Biochemist: The target is a phage GP46 family protein: MGTDAAIDTLRGDYTGERIASLANAVYLRLMTPLGSWWGDTALGSRLHELAREKDVPRIRRLAAQYAEQALAPLLTDGRARAVTVTAAQPHDGRCILHVTVTDATGQQQTYTHPVRVA

The starting design is an 82-residue minibinder: SPDDHMEYLFDYFHKLQKKLVKFVLKLLKSGAFADPKKAKQKIIKFGNDEIDDHFGNKDPAGKKLLKGIVSEFASVVKKQIS

Here is the predicted structure of the unmutated complex.
């Protein structure tokens, strides 16, 4: 079993609301600039800060760290059992995050998230 | 490519998020959060309308993803204010 039913959410042919709810939470936290939320500075990520950096090798480590920090609340509140982040750097002004989230039922989903650098 | 598509959606969401925050502040000032459930629904409608206006009939998968994020945003706002 274990099919990747949620993998095509961007294509509009997927309808799983429960899996989509975790994906919504992941994307909100990665895409929201940390500190841009007027009432609470804990929501979001520092990923947007990397646009001011040079496209150098250490960016992979920073991007992974910032993503992990942004997603840590999902572990604390029990929506995720585990979060693993790796990064690739094609050196075209991007850093590509590969985020794997294990939900509370033990199911895993992988998200690819490009981040602008420089 | 899928990376180009996500980067576009990410860039658009940054613009949308600024509008969402401004709308929430407007709702706070107007007293709309006296009914938090209805205020949440107003946030969702505002965000969904912005997405539909921007994309029209294009990119249904991107619209669905962004609308899901708007729903999560509205839930976070409601929880924070409550």

Where do they meet?

Structural biologist: Binder helices 1 and 3 cover a hydrophobic patch formed by target Y27, L28, M31, W37 and W38. Helix 1 also reaches the target strands bearing R94, P114 and R116, while helix 3 reaches target R79. All structures and binding changes here come from a computational model, not from measurement.

Biochemist: What happens with E to L at position 7 and L to V at position 28?

Structural biologist: In helix 1, binder E7 forms salt bridges with target R94 and R116 and touches P114; binder L28 rests on target W38. The mutant is predicted to bind much more tightly and becomes the incumbent, the design that further swaps build on. L7 lies against target R94, P114, V115 and R116, while V28 only grazes W38. Leucine may suit the proline and the arginines' hydrocarbon stems, though neither swap is isolated.

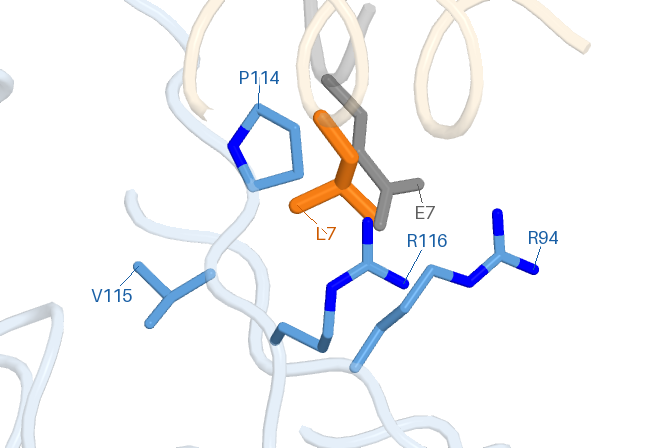
E to L at position 7 beside target R94, P114, V115 and R116, with the old side chain gray, the new orange and the target blue. Only one of the repeated predictions is pictured each time, with dashes for its possible hydrogen bonds; the text counts only contacts that most of the models share.

Biochemist: And H to D at position 14, with K to H at position 64?

Structural biologist: Binder H14 hydrogen-bonds to the target's M31 backbone and touches P33; binder K64 has no consistent partner. Predicted affinity decreases sharply. D14 loses that bond and hardly reaches P33, and H64 stays unengaged. A carboxylate may be unwelcome beside this backbone.

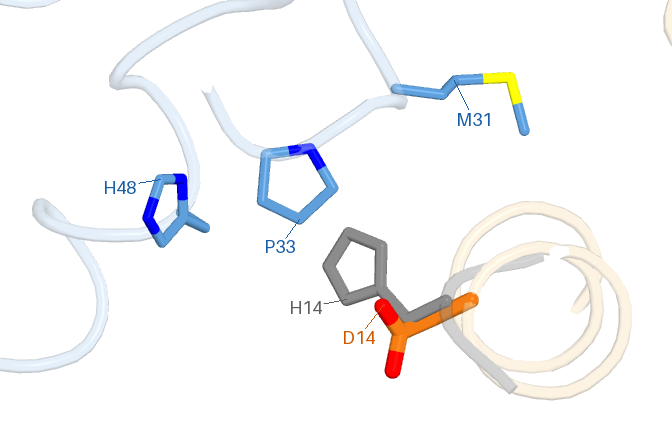
H to D at position 14, near target M31, P33 and H48.

Biochemist: What about I to M at position 69?

Structural biologist: Binder I69, in helix 3, sits against target Y27 and L28. This mutant is predicted to bind much more weakly. Methionine keeps Y27 but trades L28 for M31, suggesting that a compact, branched side chain fits this helical surface better.

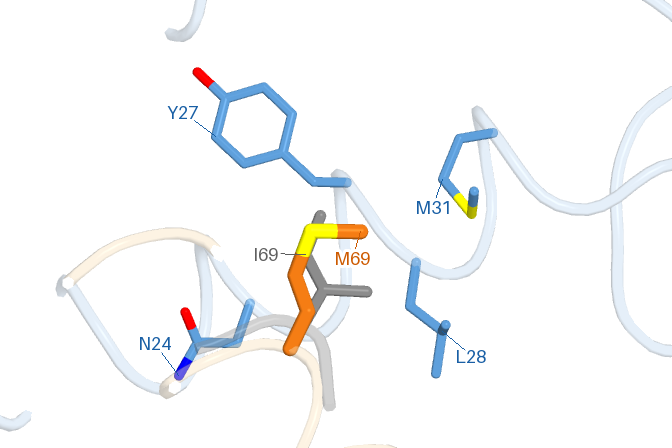
I to M at position 69, among target Y27, L28 and M31.

Biochemist: F to L at position 10, with E to F at position 72?

Structural biologist: Binder F10 touches target M31 and H113. Binder E72 lies against target N24, A25 and L28 and pairs with R79. Predicted affinity decreases greatly. The complex is too uncertain to assign new contacts, but phenylalanine cannot supply the salt bridge.

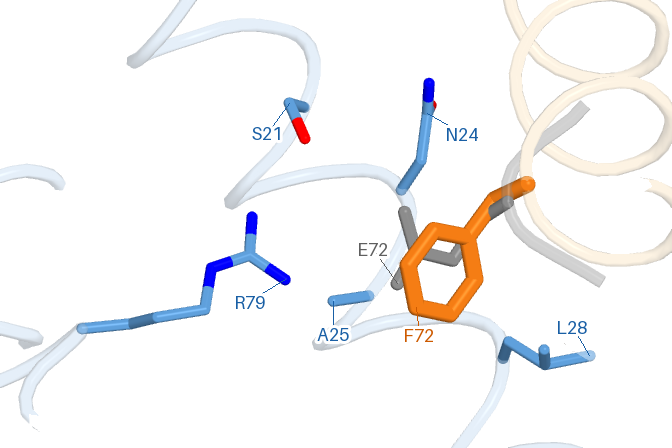
E to F at position 72, with target N24, L28 and R79.

Biochemist: How about H to W at position 14 and E to Y at position 72?

Structural biologist: These replace the binder's partners for the target's M31 backbone and R79. The mutant is predicted to bind far more weakly, and its placement is unreliable. Added bulk or lost polar contacts could be responsible.

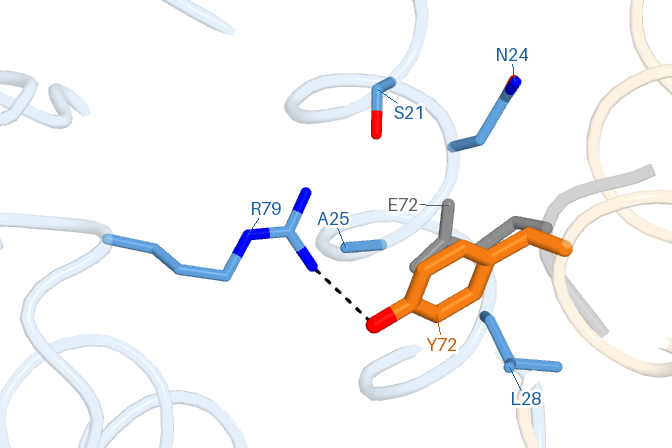
E to Y at position 72, with target N24, A25 and R79.

Biochemist: And E to K at position 72, with Q to I at position 80?

Structural biologist: Binder E72 pairs with target R79, and binder Q80 hydrogen-bonds to target W37 and D40. Predicted affinity decreases steeply, with no dependable arrangement to inspect. Lysine might repel R79, and isoleucine's side chain cannot hydrogen-bond.

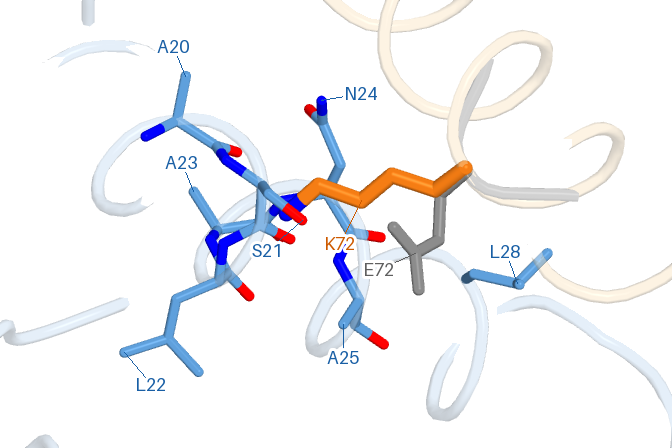
E to K at position 72, overlaid on the earlier design's pose beside target N24, A25 and L28.

Biochemist: What of F to I at position 10 and F to Y at position 73?

Structural biologist: Binder F10 contacts target M31 and H113, and binder F73 contacts target L28 and W37. Predicted affinity increases, making this the incumbent. Both new residues keep the same partners, so the contacts don't explain the gain or show which swap supplies it.

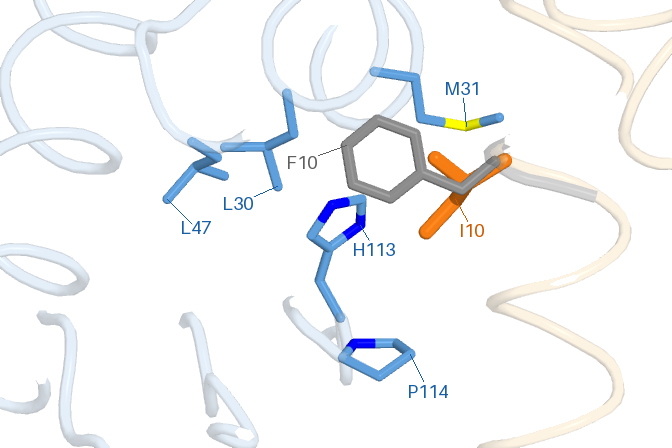
F to I at position 10, near target M31 and H113.

Biochemist: V to L at position 24, plus E to M at position 72?

Structural biologist: Binder V24 touches target W37, while binder E72 bridges to target R79. The mutant is predicted to bind much more weakly. L24 shifts to target W38. M72 covers target S21, N24, A25 and L28, but that packing probably cannot replace the charge pair.

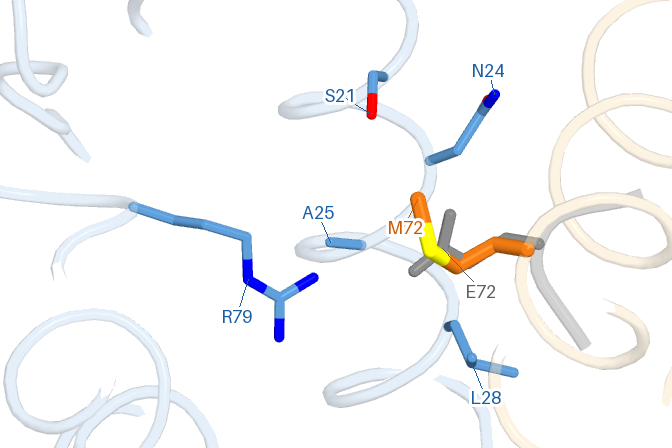
E to M at position 72, with target S21, N24, A25, L28 and R79.

Biochemist: What do D to F at position 3 and V to K at position 77 do?

Structural biologist: Binder D3 meets target P114, and binder V77 meets target W37. There is a large decrease in predicted affinity. F3 spreads across target R94, I96, T112 and P114, but K77 scarcely reaches W37. Replacing a hydrophobic contact with a charge may outweigh the added packing.

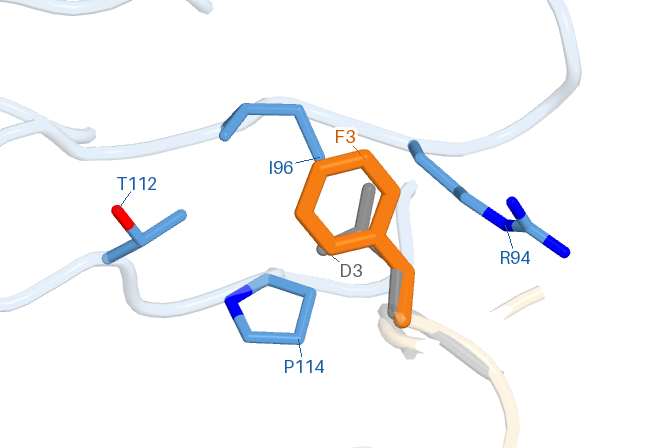
D to F at position 3, near target R94, I96, T112 and P114.

Biochemist: And L to W at position 7, with L to Y at position 65?

Structural biologist: Binder L7 rests on target R94 and P114, and binder L65 on target Y27. This mutant is predicted to bind far more weakly. Yet W7 adds target V115 and R116, and Y65 adds target M31. The contacts don't account for the loss; perhaps one or both rings fit awkwardly.

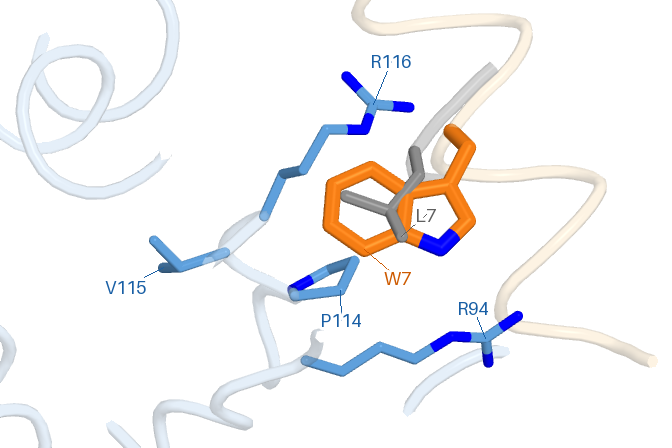
L to W at position 7, beside target R94, P114, V115 and R116.

Biochemist: How about L to P at position 65?

Structural biologist: That removes the leucine lying on target Y27. Predicted affinity is essentially unchanged, so the incumbent stays. Binder P65 merely brushes target N24, implying that the leucine's contact is dispensable.

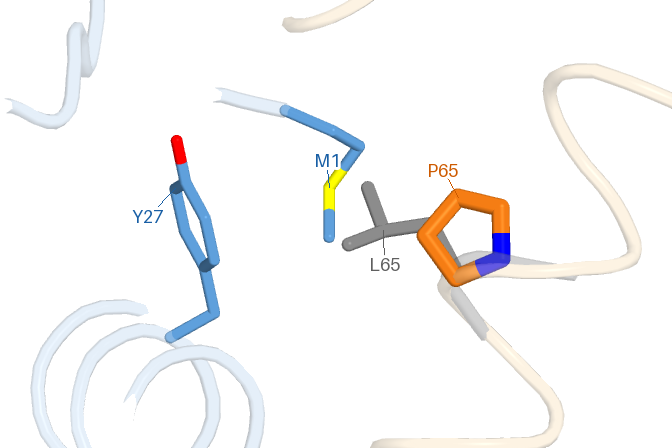
L to P at position 65, with target M1 and Y27.

Biochemist: H to R at position 14, together with I to V at position 69?

Structural biologist: Binder H14 engages target M31 and P33; binder I69 now touches target Y27, L28 and M31. Predicted affinity holds about level, and neither swap is kept. R14 preserves the backbone hydrogen bond and adds target H48. V69 loses M31 but, unlike methionine, retains L28, which may explain the tolerance.

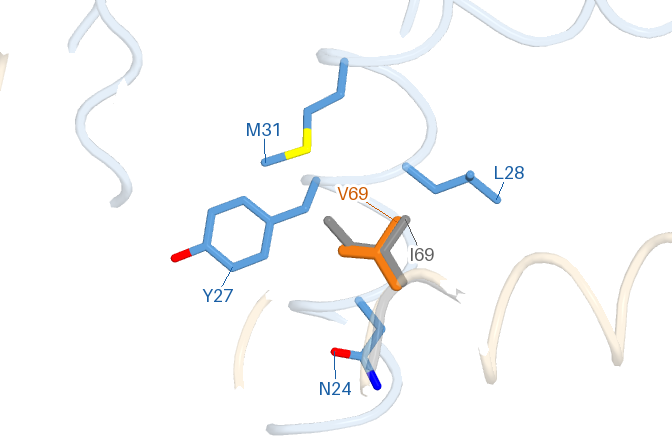
I to V at position 69, among target Y27, L28 and M31.

Biochemist: What about Q to S at position 17?

Structural biologist: Binder Q17, in helix 1, hydrogen-bonds to S36 in a target loop. The mutant is predicted to bind about as tightly as the incumbent, which stands. The shorter serine loses the bond and only skims target P33, so that bond seems to contribute little.

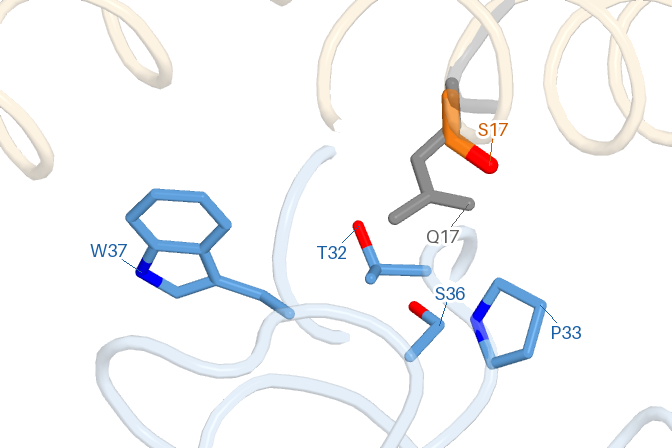
Q to S at position 17, near target T32, P33, S36 and W37.

Biochemist: And I to S at position 10, with H to L at position 14?

Structural biologist: Binder I10 touches target M31 and H113, while binder H14 bonds to the M31 backbone. Predicted affinity hardly moves, and the incumbent remains. S10 makes only glancing contact, and L14 rests on target P33 without the hydrogen bond. That bond therefore looks optional, and aspartate's trouble may have been its charge.

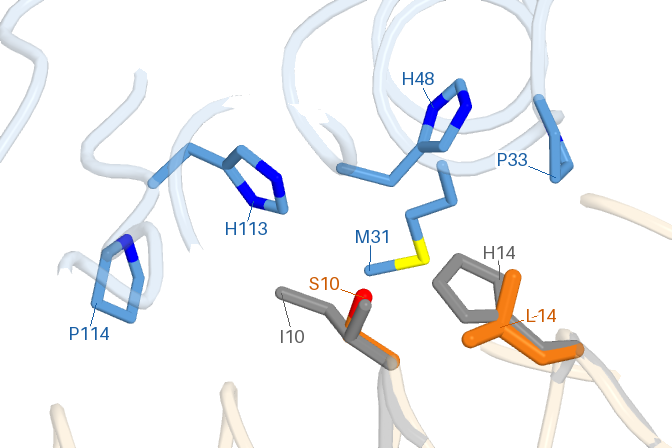
H to L at position 14 and I to S at position 10, near target M31, P33 and H113.

Biochemist: L to V at position 25, plus Y to I at position 73?

Structural biologist: Binder L25 grazes target W38, and binder Y73 lies against target L28 and W37. Predicted binding is about the same, so neither swap carries forward. V25 settles on W38 and I73 keeps both partners, suggesting that position 73 can manage without a ring.

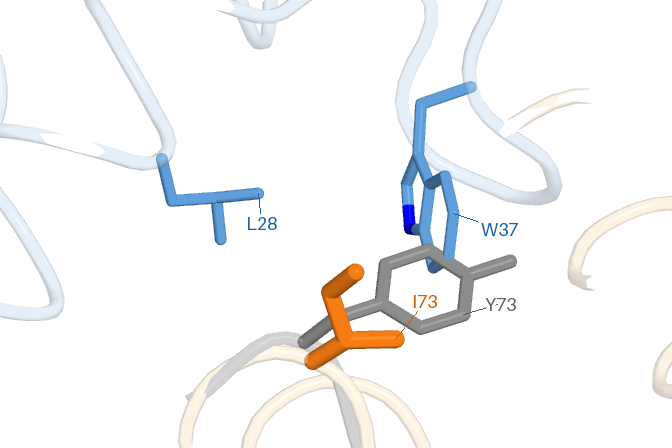
Y to I at position 73, beside target L28 and W37.

Biochemist: What happens with D to W at position 4 and V to F at position 76?

Structural biologist: Binder D4 forms a salt bridge with target R94; binder V76 just reaches target L28. The mutant is predicted to bind more weakly. W4 leans on R94, and F76 meets target W37, T41 and L43. The lost charge pair may cost more than the rings return, though either swap could be responsible.

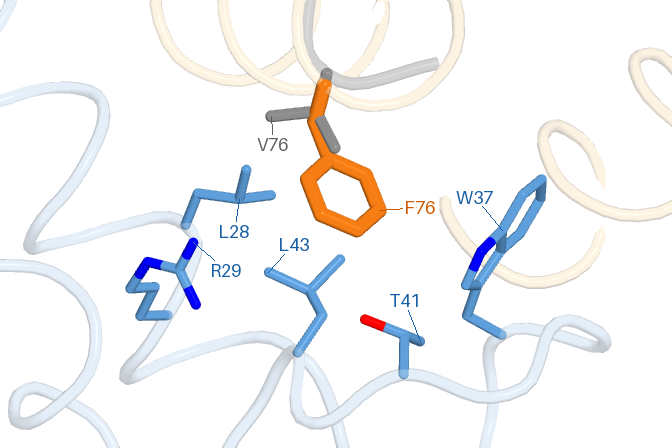
V to F at position 76, near target L28, W37, T41 and L43.

Biochemist: And V to K at position 24, with E to Q at position 72?

Structural biologist: Binder V24 contacts target W37, and binder E72 pairs with target R79. Predicted affinity decreases sharply. K24 hydrogen-bonds to the target's W38 backbone, while Q72 keeps glutamate's packing without its salt bridge. That points again to the negative charge, although each of these swaps at position 72 comes with another change.

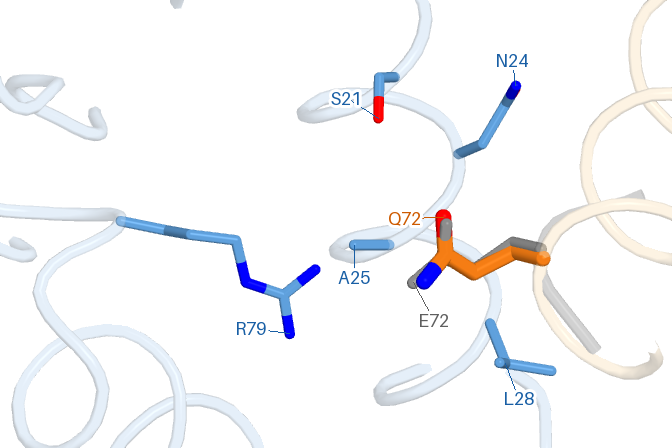
E to Q at position 72, with target N24, A25, L28 and R79.

Biochemist: What about Q to F at position 17?

Structural biologist: This gives up the glutamine's hydrogen bond to target S36. The mutant is predicted to bind more tightly and becomes the incumbent. Binder F17 nestles against target T32, S36 and W37, and binder Y73 gains a hydrogen bond to W37. Since serine makes little difference here, the gain plausibly comes from the ring filling space along the loop.

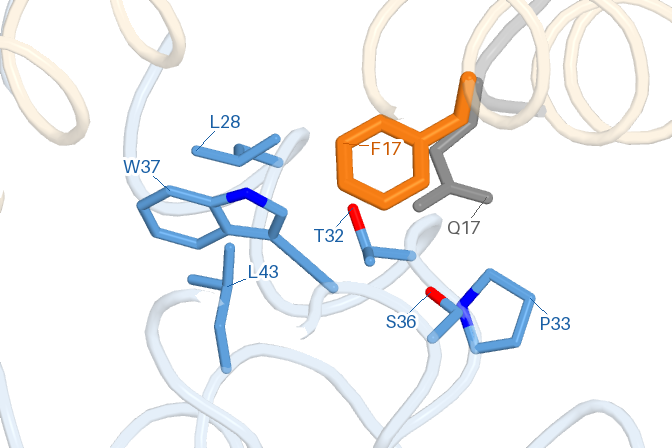
Q to F at position 17, near target T32, S36 and W37.

Biochemist: D to Q at position 3, with L to F at position 7?

Structural biologist: Binder D3 now pairs with target R94 and touches P114; binder L7 contacts both, plus target R116. Predicted affinity stays much the same, as does the choice of incumbent. Q3 hydrogen-bonds to R94 and F7 adds target V115, perhaps offsetting the salt bridges lost from binder positions 3 and 4.

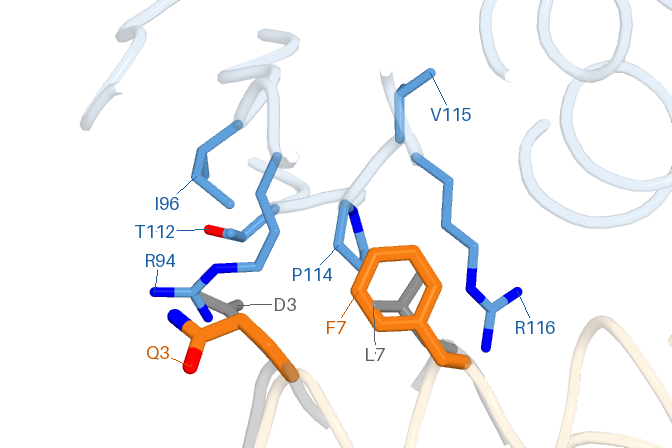
L to F at position 7 and D to Q at position 3, near target R94, P114, V115 and R116.

Biochemist: Which design ranks highest overall?

Structural biologist: The one carrying L7, I10, F17, V28 and Y73, which is predicted to bind much more tightly than the start: SPDDHMLYLIDYFHKLFKKLVKFVLKLVKSGAFADPKKAKQKIIKFGNDEIDDHFGNKDPAGKKLLKGIVSEYASVVKKQIS

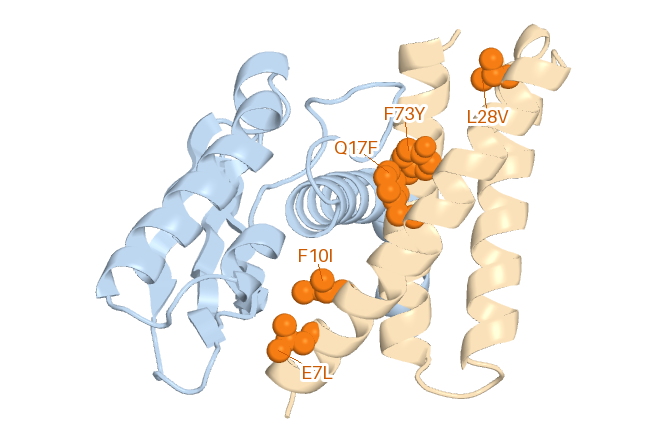
The final complex, with the target pale blue, the binder pale orange and side chains that differ from the start as orange spheres.

Biochemist: So what does this target want from a binder?

Structural biologist: The predictions favor hydrophobic packing flanked by acidic residues. On binder helix 3, that means glutamate at 72 facing target R79, a branched side chain at 69 against target Y27 and L28, and hydrophobic residues at 73 and 77 against target W37. On helix 1, they favor phenylalanine at 17 along the target loop, leucine or phenylalanine at 7 over target P114, and probably aspartate at 4 near target R94. Binder positions 10, 14 and 65 allow more variety.

They disfavor methionine at binder position 69 and, judging from paired swaps, losing the charge at 72. Aspartate at 14, lysine at 77, and tryptophan at 7 combined with tyrosine at 65 also look best avoided.